# Shaping a minibinder for super-infection exclusion protein B

A methionine, with its flexible, greasy side chain, lies in the middle of this site on super-infection exclusion protein B from the Enterobacter cloacae complex. A helical binder of 68 residues meets it with its first and third helices. All structures and outcomes here are computed, and none has been measured.

Target sequence: MYMIIIWTSLLMFSPDSWHEYVDTKVGIPHVWHVFIFALSFVAAINAQRLTAVLWKKIKIYKQESSLSERRVHANKVISNLTDAQKMVLCVALSSRDQRVITAQVFPHIKELLELGVLKPNYSEWKSQYLSFPIEPVFWDELIMRWDPVAIDIKPQ

Starting binder: SHMFRVAMFLLKRLLRFYEKALADADDDSDDAKDAKAMIKKIKIAEDAIEKNKDDDLILYNIFYSALN

Folding the sequences together gives this model.
């Protein structure tokens, strides 16, 4: 992809005087085409490397910004949880298993799904039970508030 | 069982909450009736948990059912 684009661009934007000057000085036909091909190859390799590096940096920056927003949201949601919702999460925190295991979708588990604390993509146990993963950002915030002696999620 | 201890601890805390709510409510109020119903439900759940303390999966079902 890049080699064709660079090669075409060099041919389109290269002044005709540069072409004639190189051919005249060297005295070998097609030297300009060989030179442009070699230059395009080096430019394409470096452009691919530079683009890959920039894309990685942009991707990391977007992930870090998105994570900060998700942490703020998670803290707001956790601060507004009802006592029943906290009791469901206390069970998961006590088992240290980053998921809620249940026979069916009870009302407070449904509430946690709607709030985004639980992921809706459950795994099925052969014992006919559902396992809803806790969203990692929420789990990290819950762990920081967890008091295993009191079996409680403390306010921050 | 780990689940047994956690479930009993949380249910006893919830029981104390509703016992206080009953004590603070007027005798004939809807709040008093709701508190009595919840206390009865919690005590039934505690008895069921005692009888099933070796099966954590049954304990999850009893515990989450008692919250509603």
């Amino acid at each position: 992809m890049y080699m064709i684009i660079i090669w075409t661009s060099l041919l389109m934007f290269s002044p005709d005087s540069w072409h004639e000057y190189v051919d005249t000085k060297v005295g070998i036909p097609h030297v300009w085409h060989v030179f442009i091909f070699a230059l395009s190859f080096v430019a394409a390799i470096n452009a691919q490397r530079l683009t890959a590096v920039l894309w990685k940096k942009i991707k990391i920056y977007k992930q870090e910004s998105s994570l900060s927003e998700r942490r703020v949201h998670a803290n707001k949601v956790i601060s507004n949880l009802t006592d029943a919702q906290k009791m469901v999460l206390c069970v998961a925190l006590s088992s240290r298993d980053q998921r809620v295991i249940t026979a069916q979708v009870f009302p407070h588990i449904k509430e946690l799904l709607e709030l985004g604390v639980l992921k809706p993509n459950y795994s099925e146990w052969k014992s006919q039970y559902l396992s809803f993963p806790i969203e990692p950002v929420f789990w990290d915030e819950l762990i920081m508030r967890w008091d295993p002696v009191a079996i409680d999620i403390k306010p921050q | 069982s780990h689940m047994f201890r956690v479930a009993m601890f949380l249910l006893k805390r919830l029981l104390r909450f509703y016992e206080k709510a009953l004590a603070d409510a007027d005798d004939d109020s809807d709040d008093a009736k709701d508190a009595k119903a919840m206390i009865k439900k919690i005590k039934i759940a505690e008895d069921a948990i005692e009888k099933n303390k070796d099966d954590d999966l049954i304990l999850y079902n009893i515990f989450y059912s008692a919250l509603n």

Binder helix 1 runs past the target's Ser94, Met87 and Ile151, while helix 3 faces Tyr129, Val91 and Phe106. Each mutant is built on the running best and compared with it.

## The two binding helices

Is it true that H2S+N61I+N68W would impair recognition of the target? Yes, severely, by prediction. The binder's His2 hydrogen-bonds to the backbone of target Ser94, Asn61 lies against Ala103, and Asn68 against Pro107. The mutant has no reliable placement, so any of the three substitutions could be responsible.

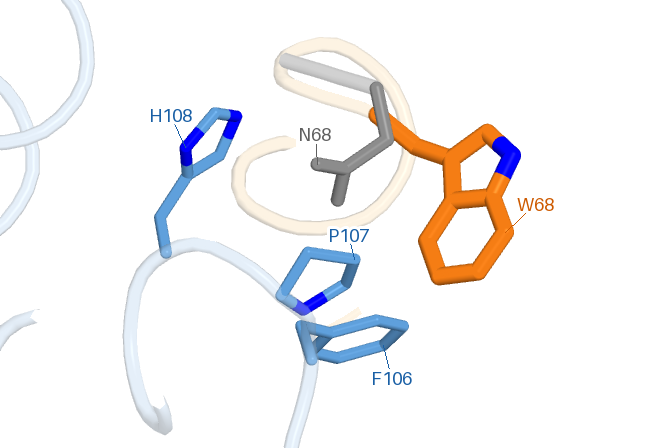
N68W beside target Phe106, Pro107 and His108, with the old side chain gray, the new one orange and target residues blue. Here and below, any dashes link polar atoms that lie close in one sampled model; the discussion ignores those that don't recur across predictions.

In choosing what to keep, should we expect F9Y+R13Y+L14A to bind worse than the running best? Yes, much worse. In helix 1, Phe9 covers target Ala150 and Ile151, Arg13 hydrogen-bonds to their backbone, and Leu14 touches Met87. The mutant finds no convincing position, perhaps because tyrosine cannot reproduce arginine's bonds.

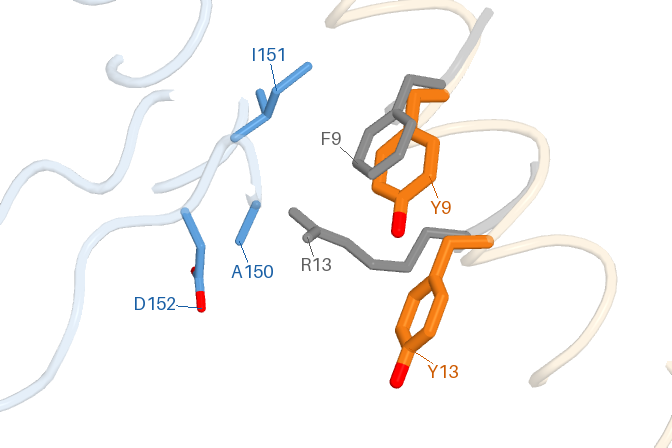
R13Y and F9Y, laid onto the earlier pose, near target Ala150, Ile151 and Asp152.

Is the binder worse after F17L+D47K+L57F? No, it is predicted to bind better, and this becomes the running best. Binder Leu57 touched only target Tyr129, through its side chain and a backbone hydrogen bond. Phe57 loses that bond but reaches Ile101, Trp125 and Tyr129, a patch that plausibly suits a broad ring. Leu17 newly grazes Asp83 and Met87, Lys47 has no steady target contact, and helix 1 rearranges some contacts, so the credit cannot be assigned.

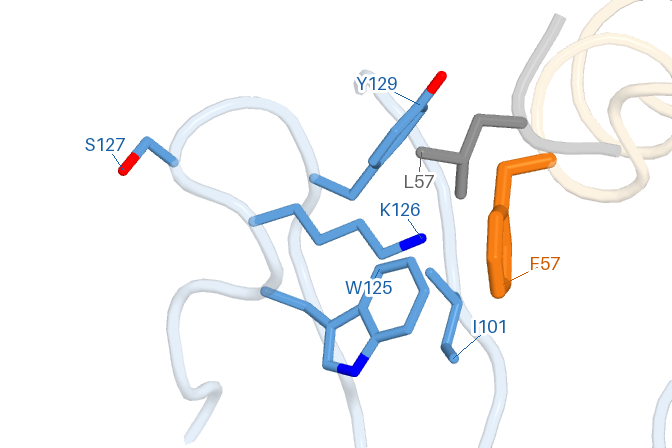
L57F among target Ile101, Trp125 and Tyr129.

## Helix 3 and the surface around Phe106

How does Y60F+N61Y+Y64I bind compared with the running best? Far more weakly in the model, with no dependable bound arrangement. Binder Tyr60 rests on target Val91, Asn61 now hydrogen-bonds to Thr102 and the Ala103 backbone, and Tyr64 nestles among Val88, Val91, Val100, Thr102, Phe106 and Ile109. The substitutions probably cost both polar bonds and hydrophobic filling.

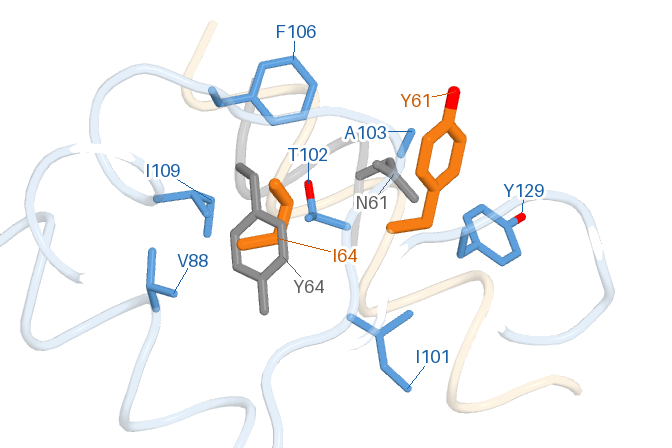
Y64I and N61Y near target Val88, Thr102, Ala103 and Phe106.

Would Y64L+S65A tighten or loosen the grip? It is predicted to loosen it greatly. Binder Leu64 keeps target Val88, Thr102 and Phe106 but loses Val91, Val100 and Ile109, and Leu67's backbone bond to His108 disappears. Ala65 touches Phe106 as serine did. Despite new contacts elsewhere, the likely lesson is that leucine is too small to replace the ring.

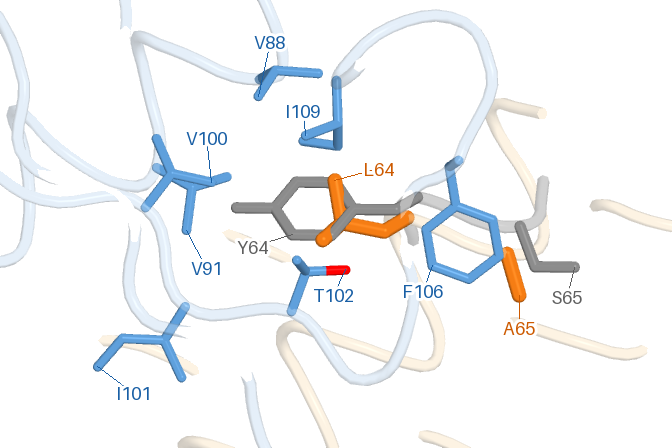
Y64L and S65A by target Val88, Val100, Phe106 and Ile109.

## The edges of the site and its centre

Suppose someone claims that M3Q+I58L would impair recognition: is that so? The prediction agrees, by a wide margin. Binder Met3 lies across target Ser94 and Ser95, whereas Gln3 makes no lasting contact. Position 58 only brushes Tyr129 with either residue, which points tentatively to the loss of methionine's nonpolar surface.

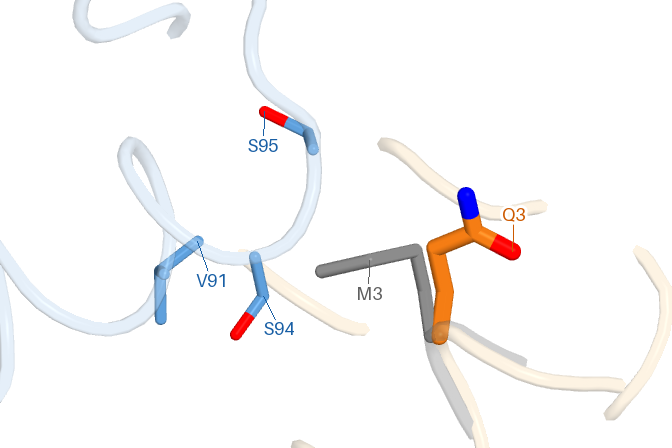
M3Q near target Val91, Ser94 and Ser95.

Before keeping L17R+F57Q+L67F, should we expect weaker binding? Yes, far weaker, and no trustworthy complex emerges. Binder Leu17 skims target Asp83 and Met87, Phe57 occupies the Trp125 patch, and Leu67 touches Ala84 and Met87. Glutamine gives up the aromatic surface, while the larger residues at 17 and 67 may crowd Met87.

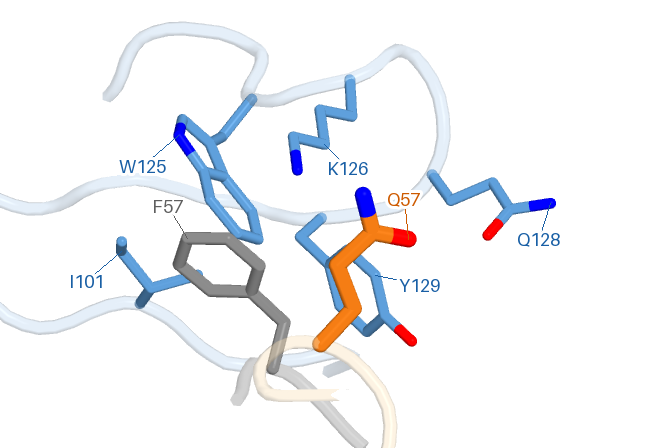
F57Q beside target Ile101, Trp125 and Tyr129.

Does R13H+Y64V make a worse binder? Yes, a much worse one by computation, with no settled position. Besides its backbone bonds, binder Arg13 here touches target Met87 and forms a salt bridge with Asp152. Histidine is shorter and mostly uncharged, and valine is far smaller than Tyr64, so both helices may lose their hold.

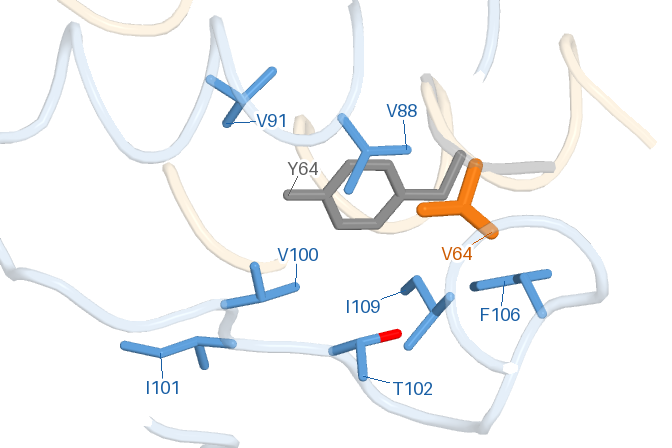
Y64V, laid onto the earlier pose, among target Val88, Val100, Phe106 and Ile109.

How would M3F+F63E compare with the running best? Its predicted binding is far weaker and its placement uncertain. Binder Phe63 covers target Met87 and Val91, where burying glutamate's charge should be costly. A rigid ring may also fit Ser94 and Ser95 less well than Met3 does.

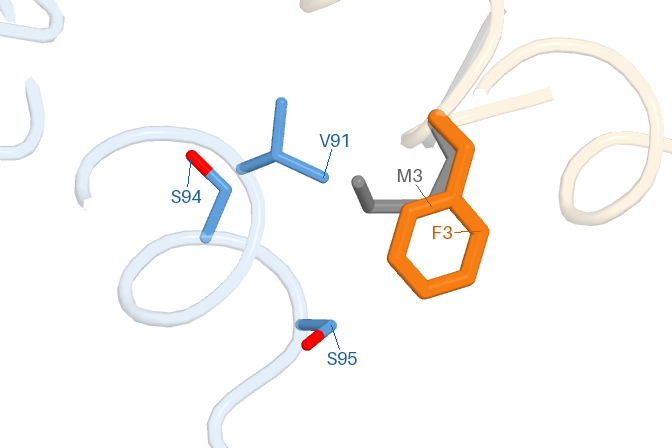
M3F, laid onto the earlier pose, near target Val91, Ser94 and Ser95.

Would I58V+Y60E+L67Y strengthen or weaken the hold? The model weakens it sharply and gives no reliable fit. Binder Ile58 hardly meets target Tyr129, so suspicion falls on a charge replacing Tyr60 beside Val91, or a bulky ring replacing Leu67 beside Ala84 and Met87.

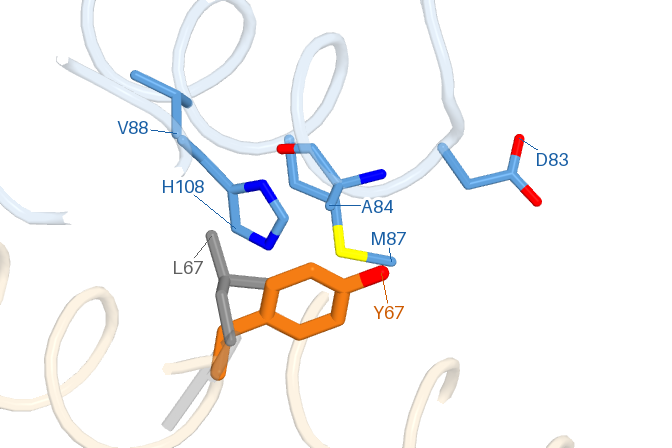
L67Y near target Ala84, Met87 and His108.

Is it true that I58K+N68S would impair recognition? No, recognition is predicted to improve, and both substitutions are carried forward. Binder Lys58 grazes target Tyr129 as isoleucine did, and Ser68 touches Pro107 as asparagine did. These unchanged contacts do not explain the gain.

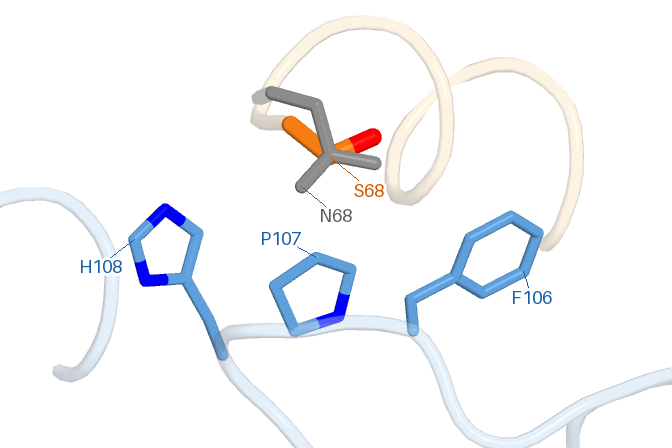
N68S beside target Phe106, Pro107 and His108.

## Helix 1, the Ile151 loop and the Val91 face

If we are sorting candidates, should R13K+L14A+Y64L be expected to bind worse? Yes, considerably, with no credible bound structure. Lysine keeps binder Arg13's charge but lacks the forked group that bonds to the target backbone at Ala150 and Ile151. Ala14 offers Met87 less surface, and Leu64 again removes the deeply set ring. Their effects cannot be separated.

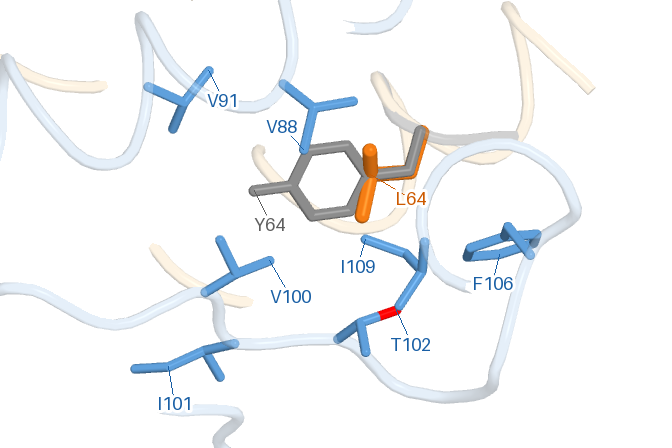
Y64L among target Val88, Val100, Phe106 and Ile109.

Is the binder worse off with V6E+S68D? Yes, its computed binding is far worse. Binder Glu6 still touches target Ser94 and Ile151, and Asp68 still touches Pro107, though Arg13 slips off Met87. Both new acids sit against nonpolar side chains, and shedding water there probably costs more than the contacts repay.

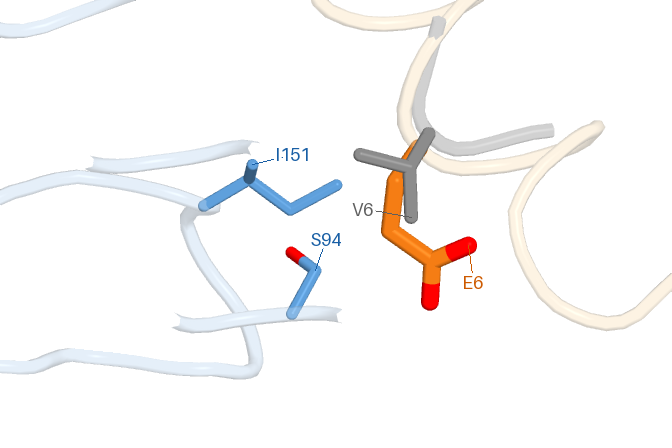
V6E next to target Ser94 and Ile151.

What sort of binding does R13W+K58I+Y60M give? Much weaker than the running best, the model says, and without a clear placement. Tryptophan is unlikely to match binder Arg13's bonds to the target loop. Position 58 returns to isoleucine near Tyr129, and methionine replaces the ring on Val91, so the blame may be shared.

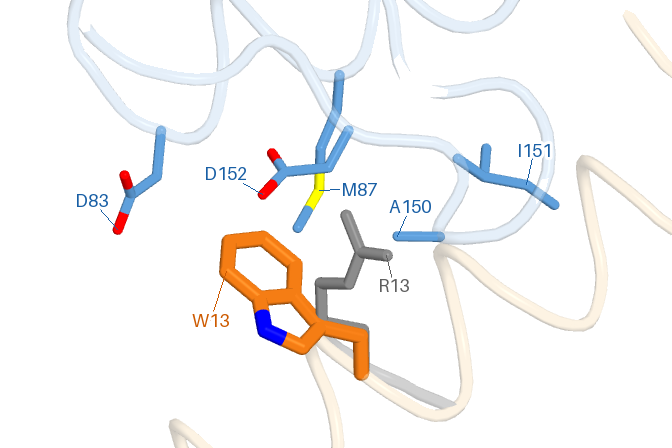
R13W, laid onto the earlier pose, near target Met87, Ala150, Ile151 and Asp152.

Would M3F+V6Y+L14Q tighten or loosen the grip? It is expected to loosen it drastically, leaving the binder's position unresolved. Rings replacing binder Met3 and Val6 may be too bulky against target Ser94, Ser95 and Ile151, while Gln14 brings a polar amide toward Met87.

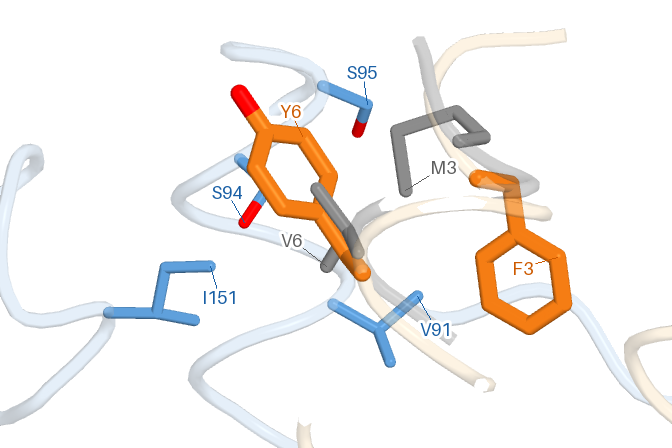
V6Y and M3F near target Ser94, Ser95 and Ile151.

Would it be fair to say that F9H+L14A+L59M impairs recognition? No, predicted recognition improves, making this the running best. Binder His9 keeps Phe9's contact with target Ile151 and adds a hydrogen bond to the Ala150 backbone, a plausible source of the gain. Ala14 still touches Met87, Met59 has no steady target contact, and Leu67 loses Ala84. L14A is tolerated here, suggesting that its companions caused the earlier losses.

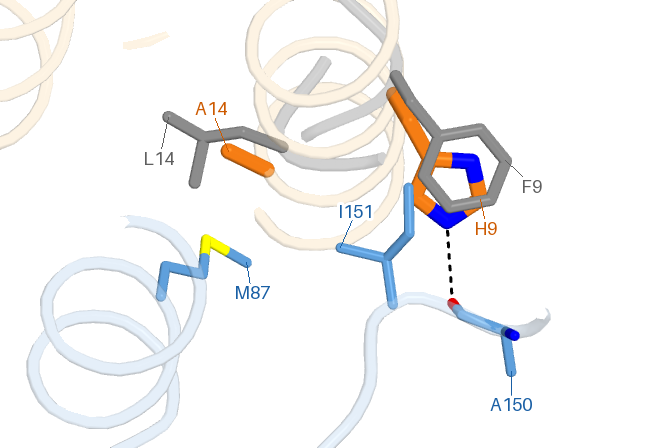
F9H and L14A by target Met87, Ala150 and Ile151.

When deciding whether to keep D31E+Y60N+S65A, should we expect worse binding? No, about the same, so the running best stands. Binder Asn60 keeps tyrosine's contact with target Val91, Ala65 stays against Phe106, and position 31 in helix 2 remains out of steady contact. Position 60 apparently needs no ring, and the tolerance of Ala65 strengthens the case against Y64L.

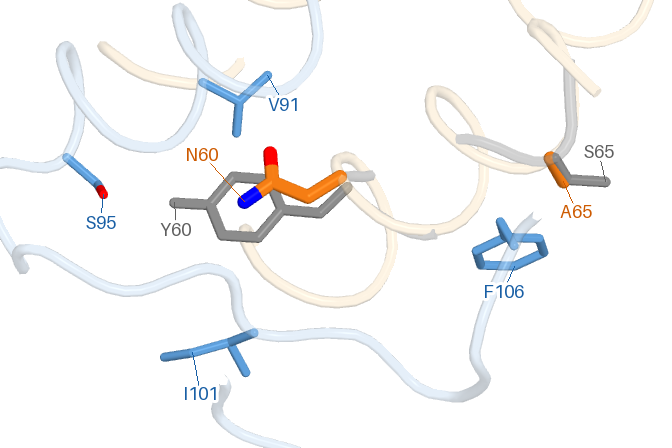
Y60N and S65A near target Val91, Ile101 and Phe106.

## What the target asks of a binder

The best design carries F9H+L14A+F17L+D47K+L57F+I58K+L59M+N68S. It is predicted to bind far better than the start, with a confidently modelled interface.

Final binder: SHMFRVAMHLLKRALRLYEKALADADDDSDDAKDAKAMIKKIKIAEKAIEKNKDDDFKMYNIFYSALS

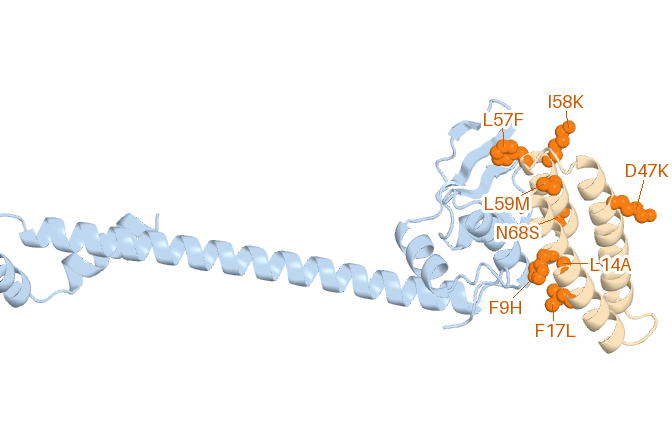
The whole final complex, with the target pale blue, the binder pale orange and side chains that differ from the start as orange spheres.

Because substitutions always came in groups, each preference is an inference. On binder helix 3, the predictions favor a large aromatic, Tyr64, in the hollow around target Val88, Phe106 and Ile109, and Phe57 against Ile101, Trp125 and Tyr129. They favor hydrophobic Phe63 and Leu67 over Met87, with Asn61 bonding to Thr102 and Ala103.

On binder helix 1, they favor Arg13 and His9 as hydrogen-bond donors to the target backbone around Ala150, with Arg13 also pairing with Asp152. Nonpolar Met3, Val6 and Leu10 suit the stretch from Cys90 and Ser94 to Ile151. Binder positions 14 and 65 accept alanine, 60 accepts asparagine, and the edges accommodate Lys58 and Ser68.

The predictions argue against shrinking binder Tyr64, replacing Arg13, adding rings at 3, 6 or 67, and putting acids at 6, 60, 63 or 68, where they face the target's nonpolar surface.